The target was a four helix bundle protein from Weeksellaceae.

Target sequence: MCHDAVCLMIELAKIPVYRVIFRLHIYIDRVVNAYPKKYYHTIGQRIIKTNLAVVETLYSIATSQGKPQQKHFKRMTRKIDQLKLYMRLSFECRLLKVKQMTCIFREITNIEKQLYLWQQSQKLC

Starting minibinder: MAKEIFLRILREATRRVRELTKKAKKELEENGADDDEIDDRLMKLEFREADKIFMKTVAEALLEAL

Structure prediction before any mutation:
């Protein structure tokens, strides 16, 4: 049981998009934790929840197939779009600097490209 | 259960990366780095080390399960 779950983690880690999602998750978490208190407890908490939801949805994609997996891909798109919205709001509120914003959106674009290709490969099966 | 184990390992790997960046941040501050340099250096450290730390955390959990 514990062995099976750890083996699954090894398989998840082999997926290239997982590496990008995890490192971005770490970076966003650190950046958000530096927000001033009033923003940390409002938009910051929403980002923290969405940031975790992206990782959880990746787990759901990796552990499913067929129609349920396609639904998880759609949920992932919605969560990433939500994260993008919050990062834009953070930038407009001057909570992010240009270099931070540029880094985050570059990583998100990379993730979106990889998820699209993965989803298409699963439809042909 | 499998999802719970995944989340536990994710939290532990995240904690290990945070400890690494916390130590690096302290050293950078002691050397007079400004906030922009610190963010850049920590981001690069995170991007380089996160996958390695995650895989090490998974491997240790696997060995413990045996």
């Amino acid at each position: 049981m514990c062995h099976d779950a750890v083996c699954l983690m090894i398989e998840l880690a082999k997926i290239p998009v997982y590496r990008v999602i995890f490192r971005l998750h770490i970076y966003i978490d650190r950046v958000v934790n530096a927000y001033p208190k009033k923003y940390y407890h409002t938009i910051g908490q929403r980002i923290i929840k969405t940031n975790l939801a992206v990782v959880e949805t990746l787990y759901s994609i990796a552990t499913s197939q067929g129609k349920p997996q396609q639904k998880h891909f759609k949920r992932m798109t919605r969560k990433i779009d939500q994260l993008k919205l919050y990062m834009r709001l953070s930038f407009e509120c001057r909570l992010l600097k240009v270099k931070q914003m540029t880094c985050i959106f570059r990583e998100i674009t990379n993730i979106e490209k990889q998820l699209y290709l993965w989803q298409q490969s699963q439809k042909l099966c | 259960m499998a999802k719970e184990i995944f989340l536990r390992i994710l939290r532990e790997a995240t904690r290990r990366v945070r400890e690494l960046t916390k130590k690096a941040k302290k050293e950078l501050e002691e050397n007079g780095a400004d906030d922009d340099e610190i963010d850049d250096r920590l981001m690069k450290l995170e991007f380089r080390e996160a996958d390695k730390i995650f895989m090490k955390t998974v491997a240790e959990a696997l060995l413990e399960a045996l």

All structures and binding outcomes here were predicted; nothing was measured.

## M1Y + D40Q + M43I + F54I

In the starting binder, the first parent, M1 touched target M1, D40 paired with target K99, M43 met target Y27 and C103, and F54 lay against target A13, Y18 and F22. Predicted binding after these swaps was greatly reduced. I43 kept its partners, but Y1 had none, Q40 lost the salt bridge and I54 reached only F22. Isoleucine probably covered too little of this aromatic patch, although no swap was tested alone.

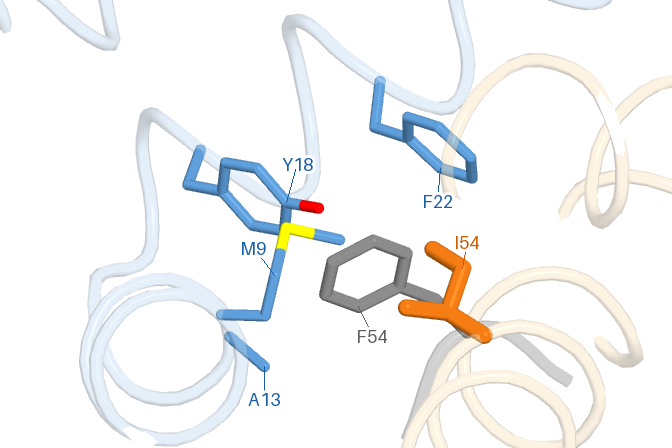
F54I near target A13, Y18 and F22, with the old side chain gray, the new one orange and target residues blue. In every panel, a dashed line is a polar contact in that particular model; the text follows the consensus of the predictions, so the two can differ.

## F6Q + F54V + A65E + L66A

Binder F6 rested on target M9, L12, V55 and Y59, and F54 on its aromatic patch; A65 touched target C2, and L66 grazed target H3. The predicted effect was strongly unfavorable. Q6 lost L12 and V55, V54 lost A13, and A66 made no steady contact, while E65 kept C2. Removing two rings likely left hydrophobic surface poorly covered.

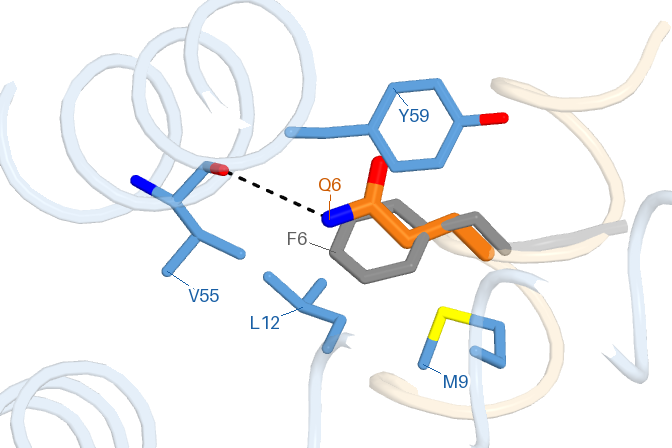
F6Q near target M9, L12, V55 and Y59.

## L10M + R18E + M43L + F47L

Binder L10 touched target F22 and V55, and R18 paired with target D29. Binder M43 and F47 shared target Y27 and C103, with F47 also reaching R23 and E107. Modelled binding was sharply diminished. M10 added target Y18, but L43 lost C103, L47 only brushed R23, and E18 faced D29 with like charge. Repulsion and thinner packing plausibly combined.

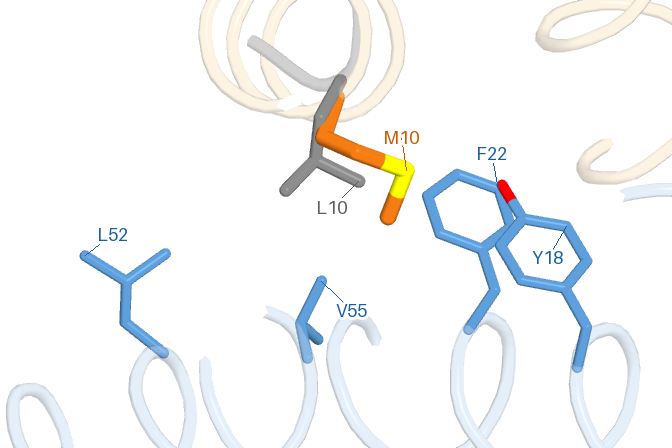
L10M near target Y18, F22, L52 and V55.

## M1W + T14I + L42Q + D51R

Binder M1, T14 and L42 touched target M1, I26 and R30, respectively, and D51 formed a salt bridge with target R19. The variant was predicted to bind far more loosely. I14 added target F22 and H25, and Q42 hydrogen-bonded to R30, but W1 made no steady contact. R51 put a positive charge beside R19, a likely liability.

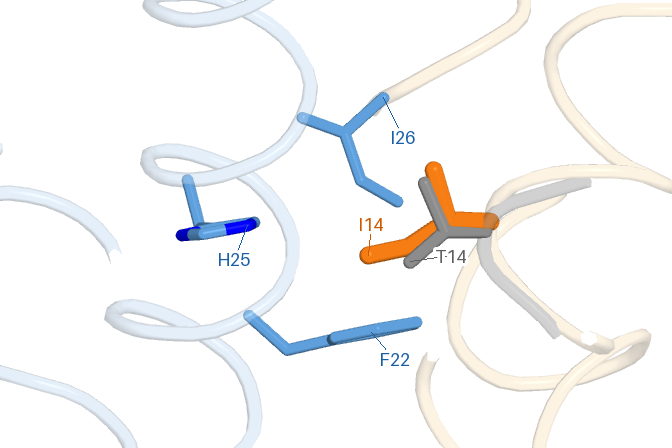
T14I near target F22, H25 and I26.

## L7V + R18A + E46Q + F47N

Binder L7 grazed target E56, R18 and E46 formed salt bridges with target D29 and R30, and F47 spanned target R23 to E107. This binder was expected to bind more weakly than the parent. V7 met target L52 and E56, and Q46 hydrogen-bonded to R30 and the R23 backbone. These gains apparently could not offset two lost salt bridges and an N47 that reached only R23.

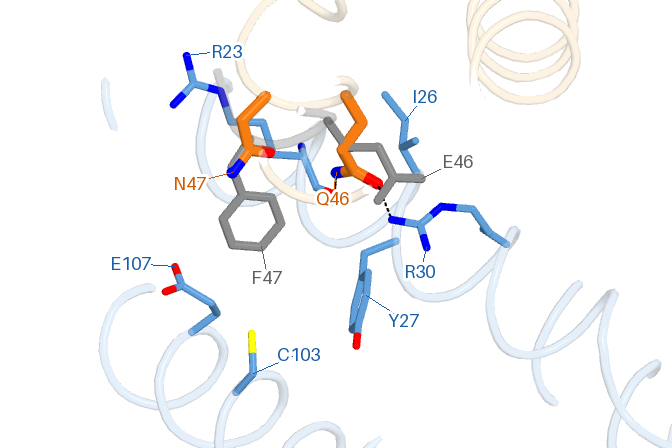
E46Q + F47N near target R23, I26, Y27, R30, C103 and E107.

## I5L + F6M + M55F + L66Y

Binder I5 touched target C2 and A5, F6 filled its hydrophobic site, M55 met target A13, and L66 grazed target H3. By prediction, the variant bound less tightly than the parent. L5 traded C2 for V6, and Y66 hydrogen-bonded to H3. However, M6 lost target L12 and V55, as glutamine had, and F55 made only glancing contact. Reaching L12 and V55 may require a ring.

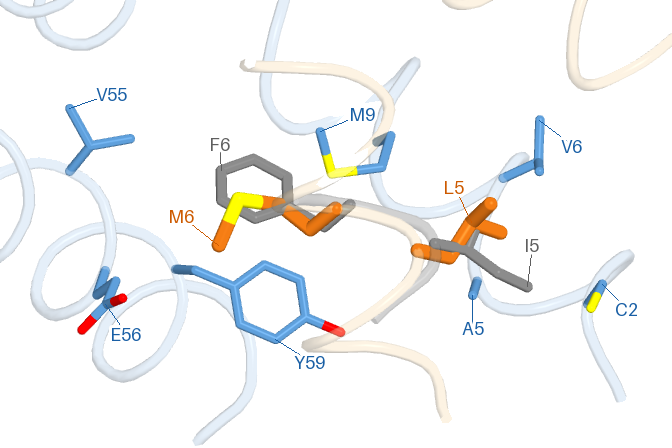
F6M + I5L near target C2, A5, V6, M9, V55, E56 and Y59.

## E27A

Binder E27 had no steady target contact. Predicted binding after the swap was essentially unchanged, and the parent was kept. Alanine made no contact either, suggesting that the position lay outside the interface.

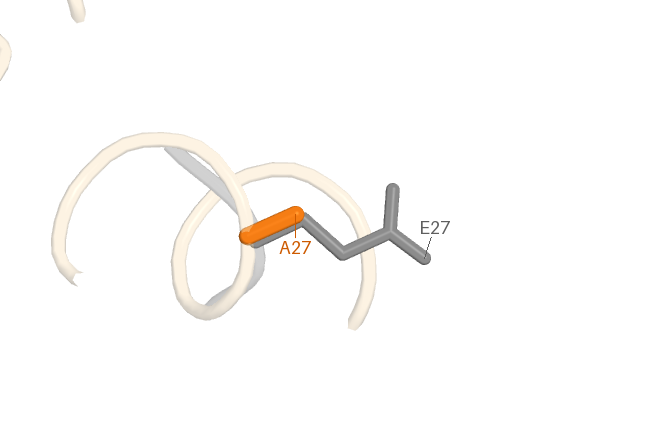
E27A, with no target residue close enough to draw.

## D51M

Binder D51 lay against target R19 and formed a salt bridge with it. The computed effect was favorable, and this variant became the parent. M51 still touched R19 and added target A13 and Y18, while binder D40 lost its bridge to target K99. A flexible nonpolar chain probably suited this largely hydrophobic site better than a carboxylate, which is costly to strip of water.

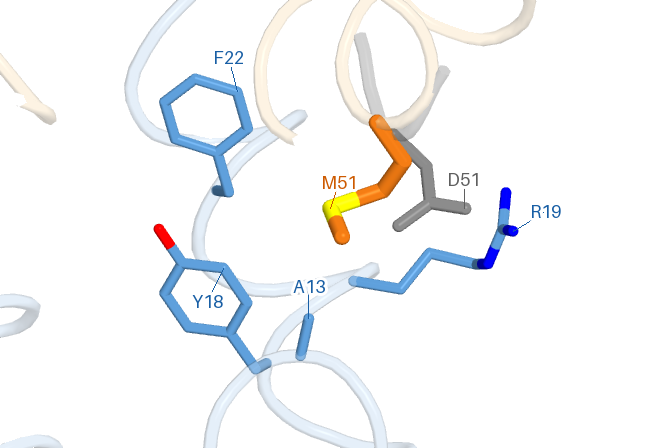
D51M near target A13, Y18, R19 and F22.

## E46S + F47W + A50V + V58A

Binder E46 met target I26 and R30, F47 lay along target R23 and its neighbors, A50 touched target F22 and R23, and V58 touched target M9 and I10. Modelled binding was greatly diminished. S46 lost contact, W47 moved to target R19, V50 kept only F22, and A58 met target V6. Contacts also changed along the binder's first helix, suggesting that added bulk and the lost R30 salt bridge had shifted its seating.

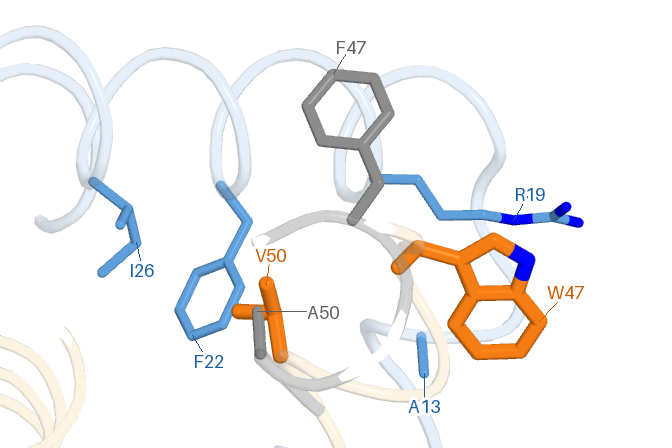
F47W + A50V near target A13, R19, F22 and I26, with the old binder overlaid on the new pose.

## E30A

Binder E30 had no lasting target partner. The variant was predicted to bind about as tightly as the parent and was not retained. A30 also stayed clear. Binder D40 regained its bridge to target K99 without evident benefit, so that pair probably mattered little.

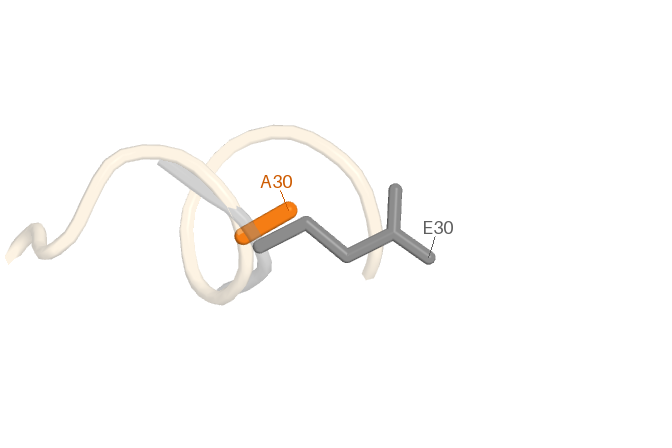
E30A, with no target residue within drawing range.

## I5Q + L7G + T14I + M51Q

In the parent, I5 touched target M1, C2, A5 and M9; L7 met target E56; T14 met target I26; and M51 lay against target A13, Y18 and R19. This binder was expected to bind far more weakly. Q5 kept only A5, G7 lost contact, and I14 traded I26 for F22 and H25. Q51 hydrogen-bonded to the A13 backbone but lost Y18. Polar amides likely suited these nonpolar sites poorly, and glycine may have loosened the helix.

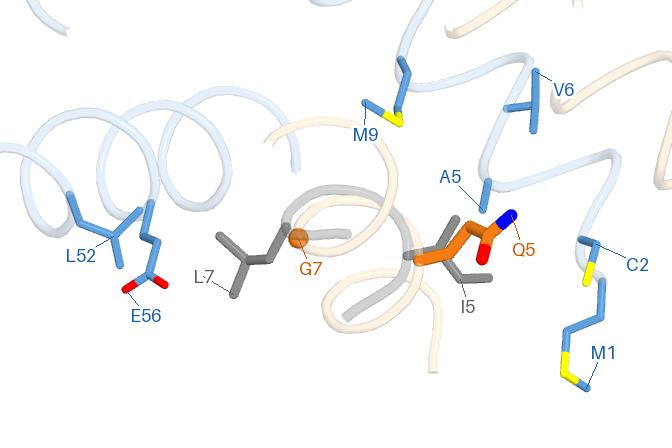
I5Q + L7G near target M1, C2, A5, V6, M9, L52 and E56.

## A2N

Binder A2 grazed target A5 and Y59. The prediction indicated about equal binding, and the parent stayed. N2 settled against A5 while binder I5 lost target M9, perhaps an even exchange.

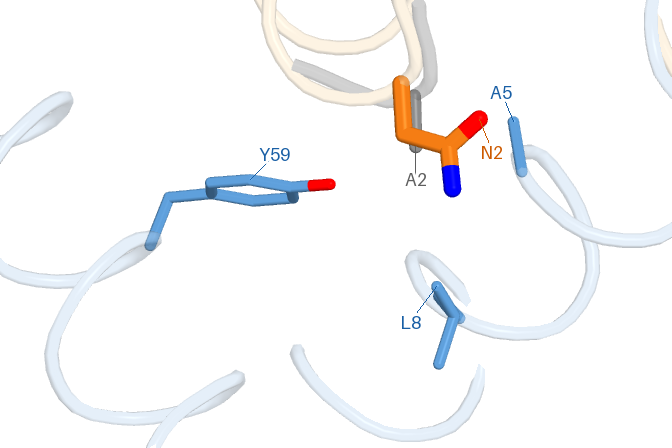
A2N near target A5, L8 and Y59.

## I5F + R48K + F54H + L62G

Binder I5 lay against the target's N-terminal region, R48 had no steady partner, F54 covered target A13, Y18 and F22, and L62 touched target H3 and V6. Predicted binding was improved, and all four swaps passed into the new parent. F5 met target M1, A5, V6 and M9, while H54 kept a ring against Y18 and F22 and hydrogen-bonded to Y18. K48 made no contact, and G62 only skimmed V6. The new rings plausibly helped, but neither was tested alone.

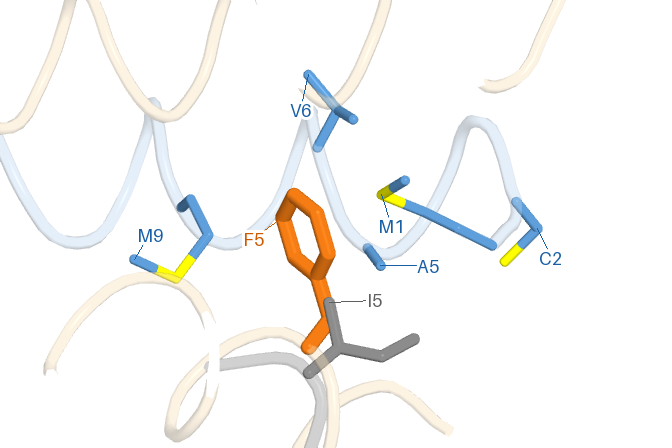
I5F near target M1, C2, A5, V6 and M9.

## T21S

Binder T21 only brushed target R30. The computed effect was neutral, and the swap was dropped. S21 brushed R30 likewise, so the methyl group probably contributed little.

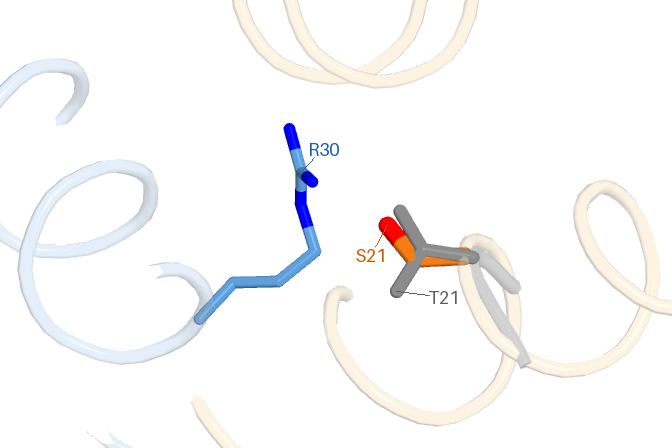
T21S near target R30.

## F5I + V17K + H54Q + A65V

Binder F5 covered the target's N-terminal patch, V17 touched target I26, H54 engaged target Y18 and F22, and A65 met target M1. Modelled binding was sharply diminished. K17 gained a salt bridge to target D29, V65 moved to target H3, and Q54 kept the Y18 hydrogen bond. I5 reached only target C2 and A5, and binder D36 lost its bridge to target K97. The hydrogen bond at 54 seemed insufficient without a ring, though the other swaps may have contributed.

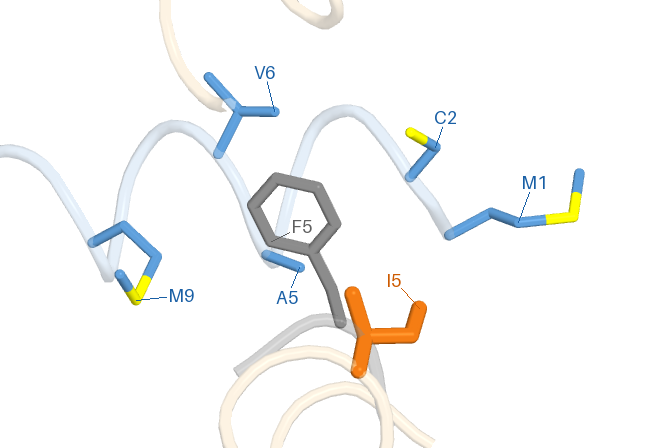
F5I near target M1, C2, A5, V6 and M9.

## G62A

Binder G62 skimmed target V6. The variant was predicted to bind with about the same tightness, so glycine stayed. A62 touched V6 more fully, but one methyl group at the interface's edge apparently added little.

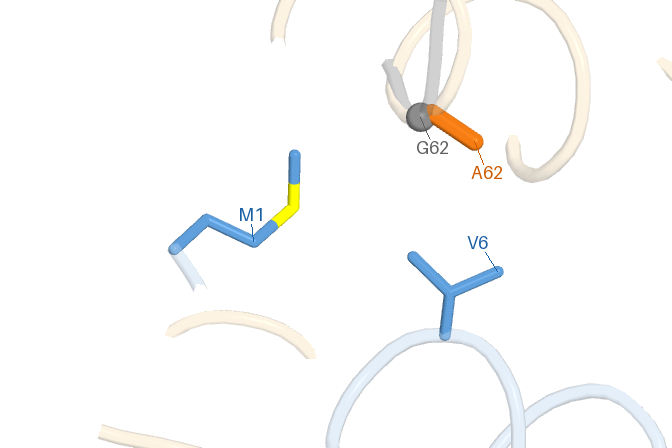
G62A near target M1 and V6.

## F5M + A33L + M43R + H54F

Binder F5 touched target M1, A5, V6 and M9; A33 had no partner; M43 met target Y27 and C103; and H54 hydrogen-bonded to target Y18. This binder was expected to bind about as strongly as the parent, which stood. M5 kept only A5, L33 stayed clear, and R43 retained its partners while approaching the like charges of target K99 and R106. F54 lost the hydrogen bond but regained target A13, and binder K3 paired with target E56. Gains may have balanced losses, but the contacts did not clearly explain the tie.

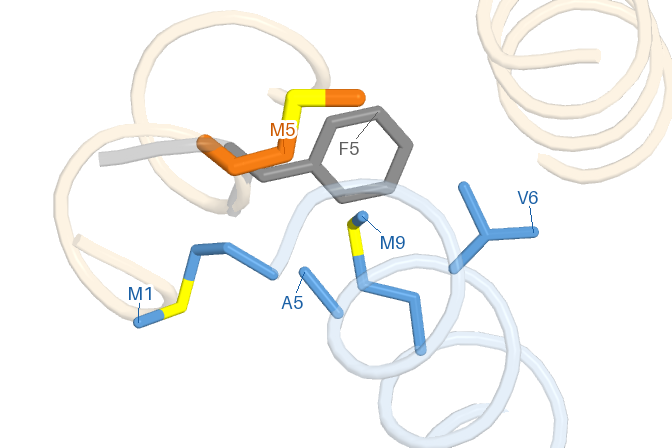
F5M near target M1, A5, V6 and M9.

## What the predictions favored

The best design carried I5F + R48K + D51M + F54H + L62G and was predicted to bind far better than the start, with a confidently modelled interface.

Final sequence: MAKEFFLRILREATRRVRELTKKAKKELEENGADDDEIDDRLMKLEFKEAMKIHMKTVAEAGLEAL

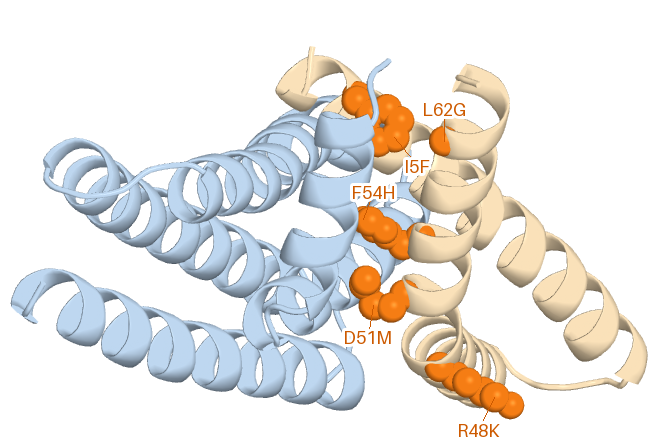
The final complex, with the target pale blue, the binder pale orange and side chains that differ from the start as orange spheres.

The predictions favored nonpolar coverage of target M9, A13, Y18 and F22. The clearest evidence, from a single swap, was for methionine over aspartate at binder 51. The other preferences came from combined swaps and were less certain: phenylalanine at binder 6 against target L12 and V55, phenylalanine at 47 along target R23, and a histidine or phenylalanine ring at 54. Binder 5 suited phenylalanine, although methionine was tolerated in one combination.

Around this core, the predictions favored keeping binder R18 opposite target D29 and binder E46 opposite target R30. Binder D39 and D36, never swapped, also paired with target R30 and K97. Binder positions 2, 21, 27, 30 and 62 tolerated the small changes tried.

Features to avoid, on these predictions, were like charges at binder 18 or 51, glutamine at 5, 6 or 51, loss of the ring at 6, 47 or 54, and extra bulk at 47 and 50 together.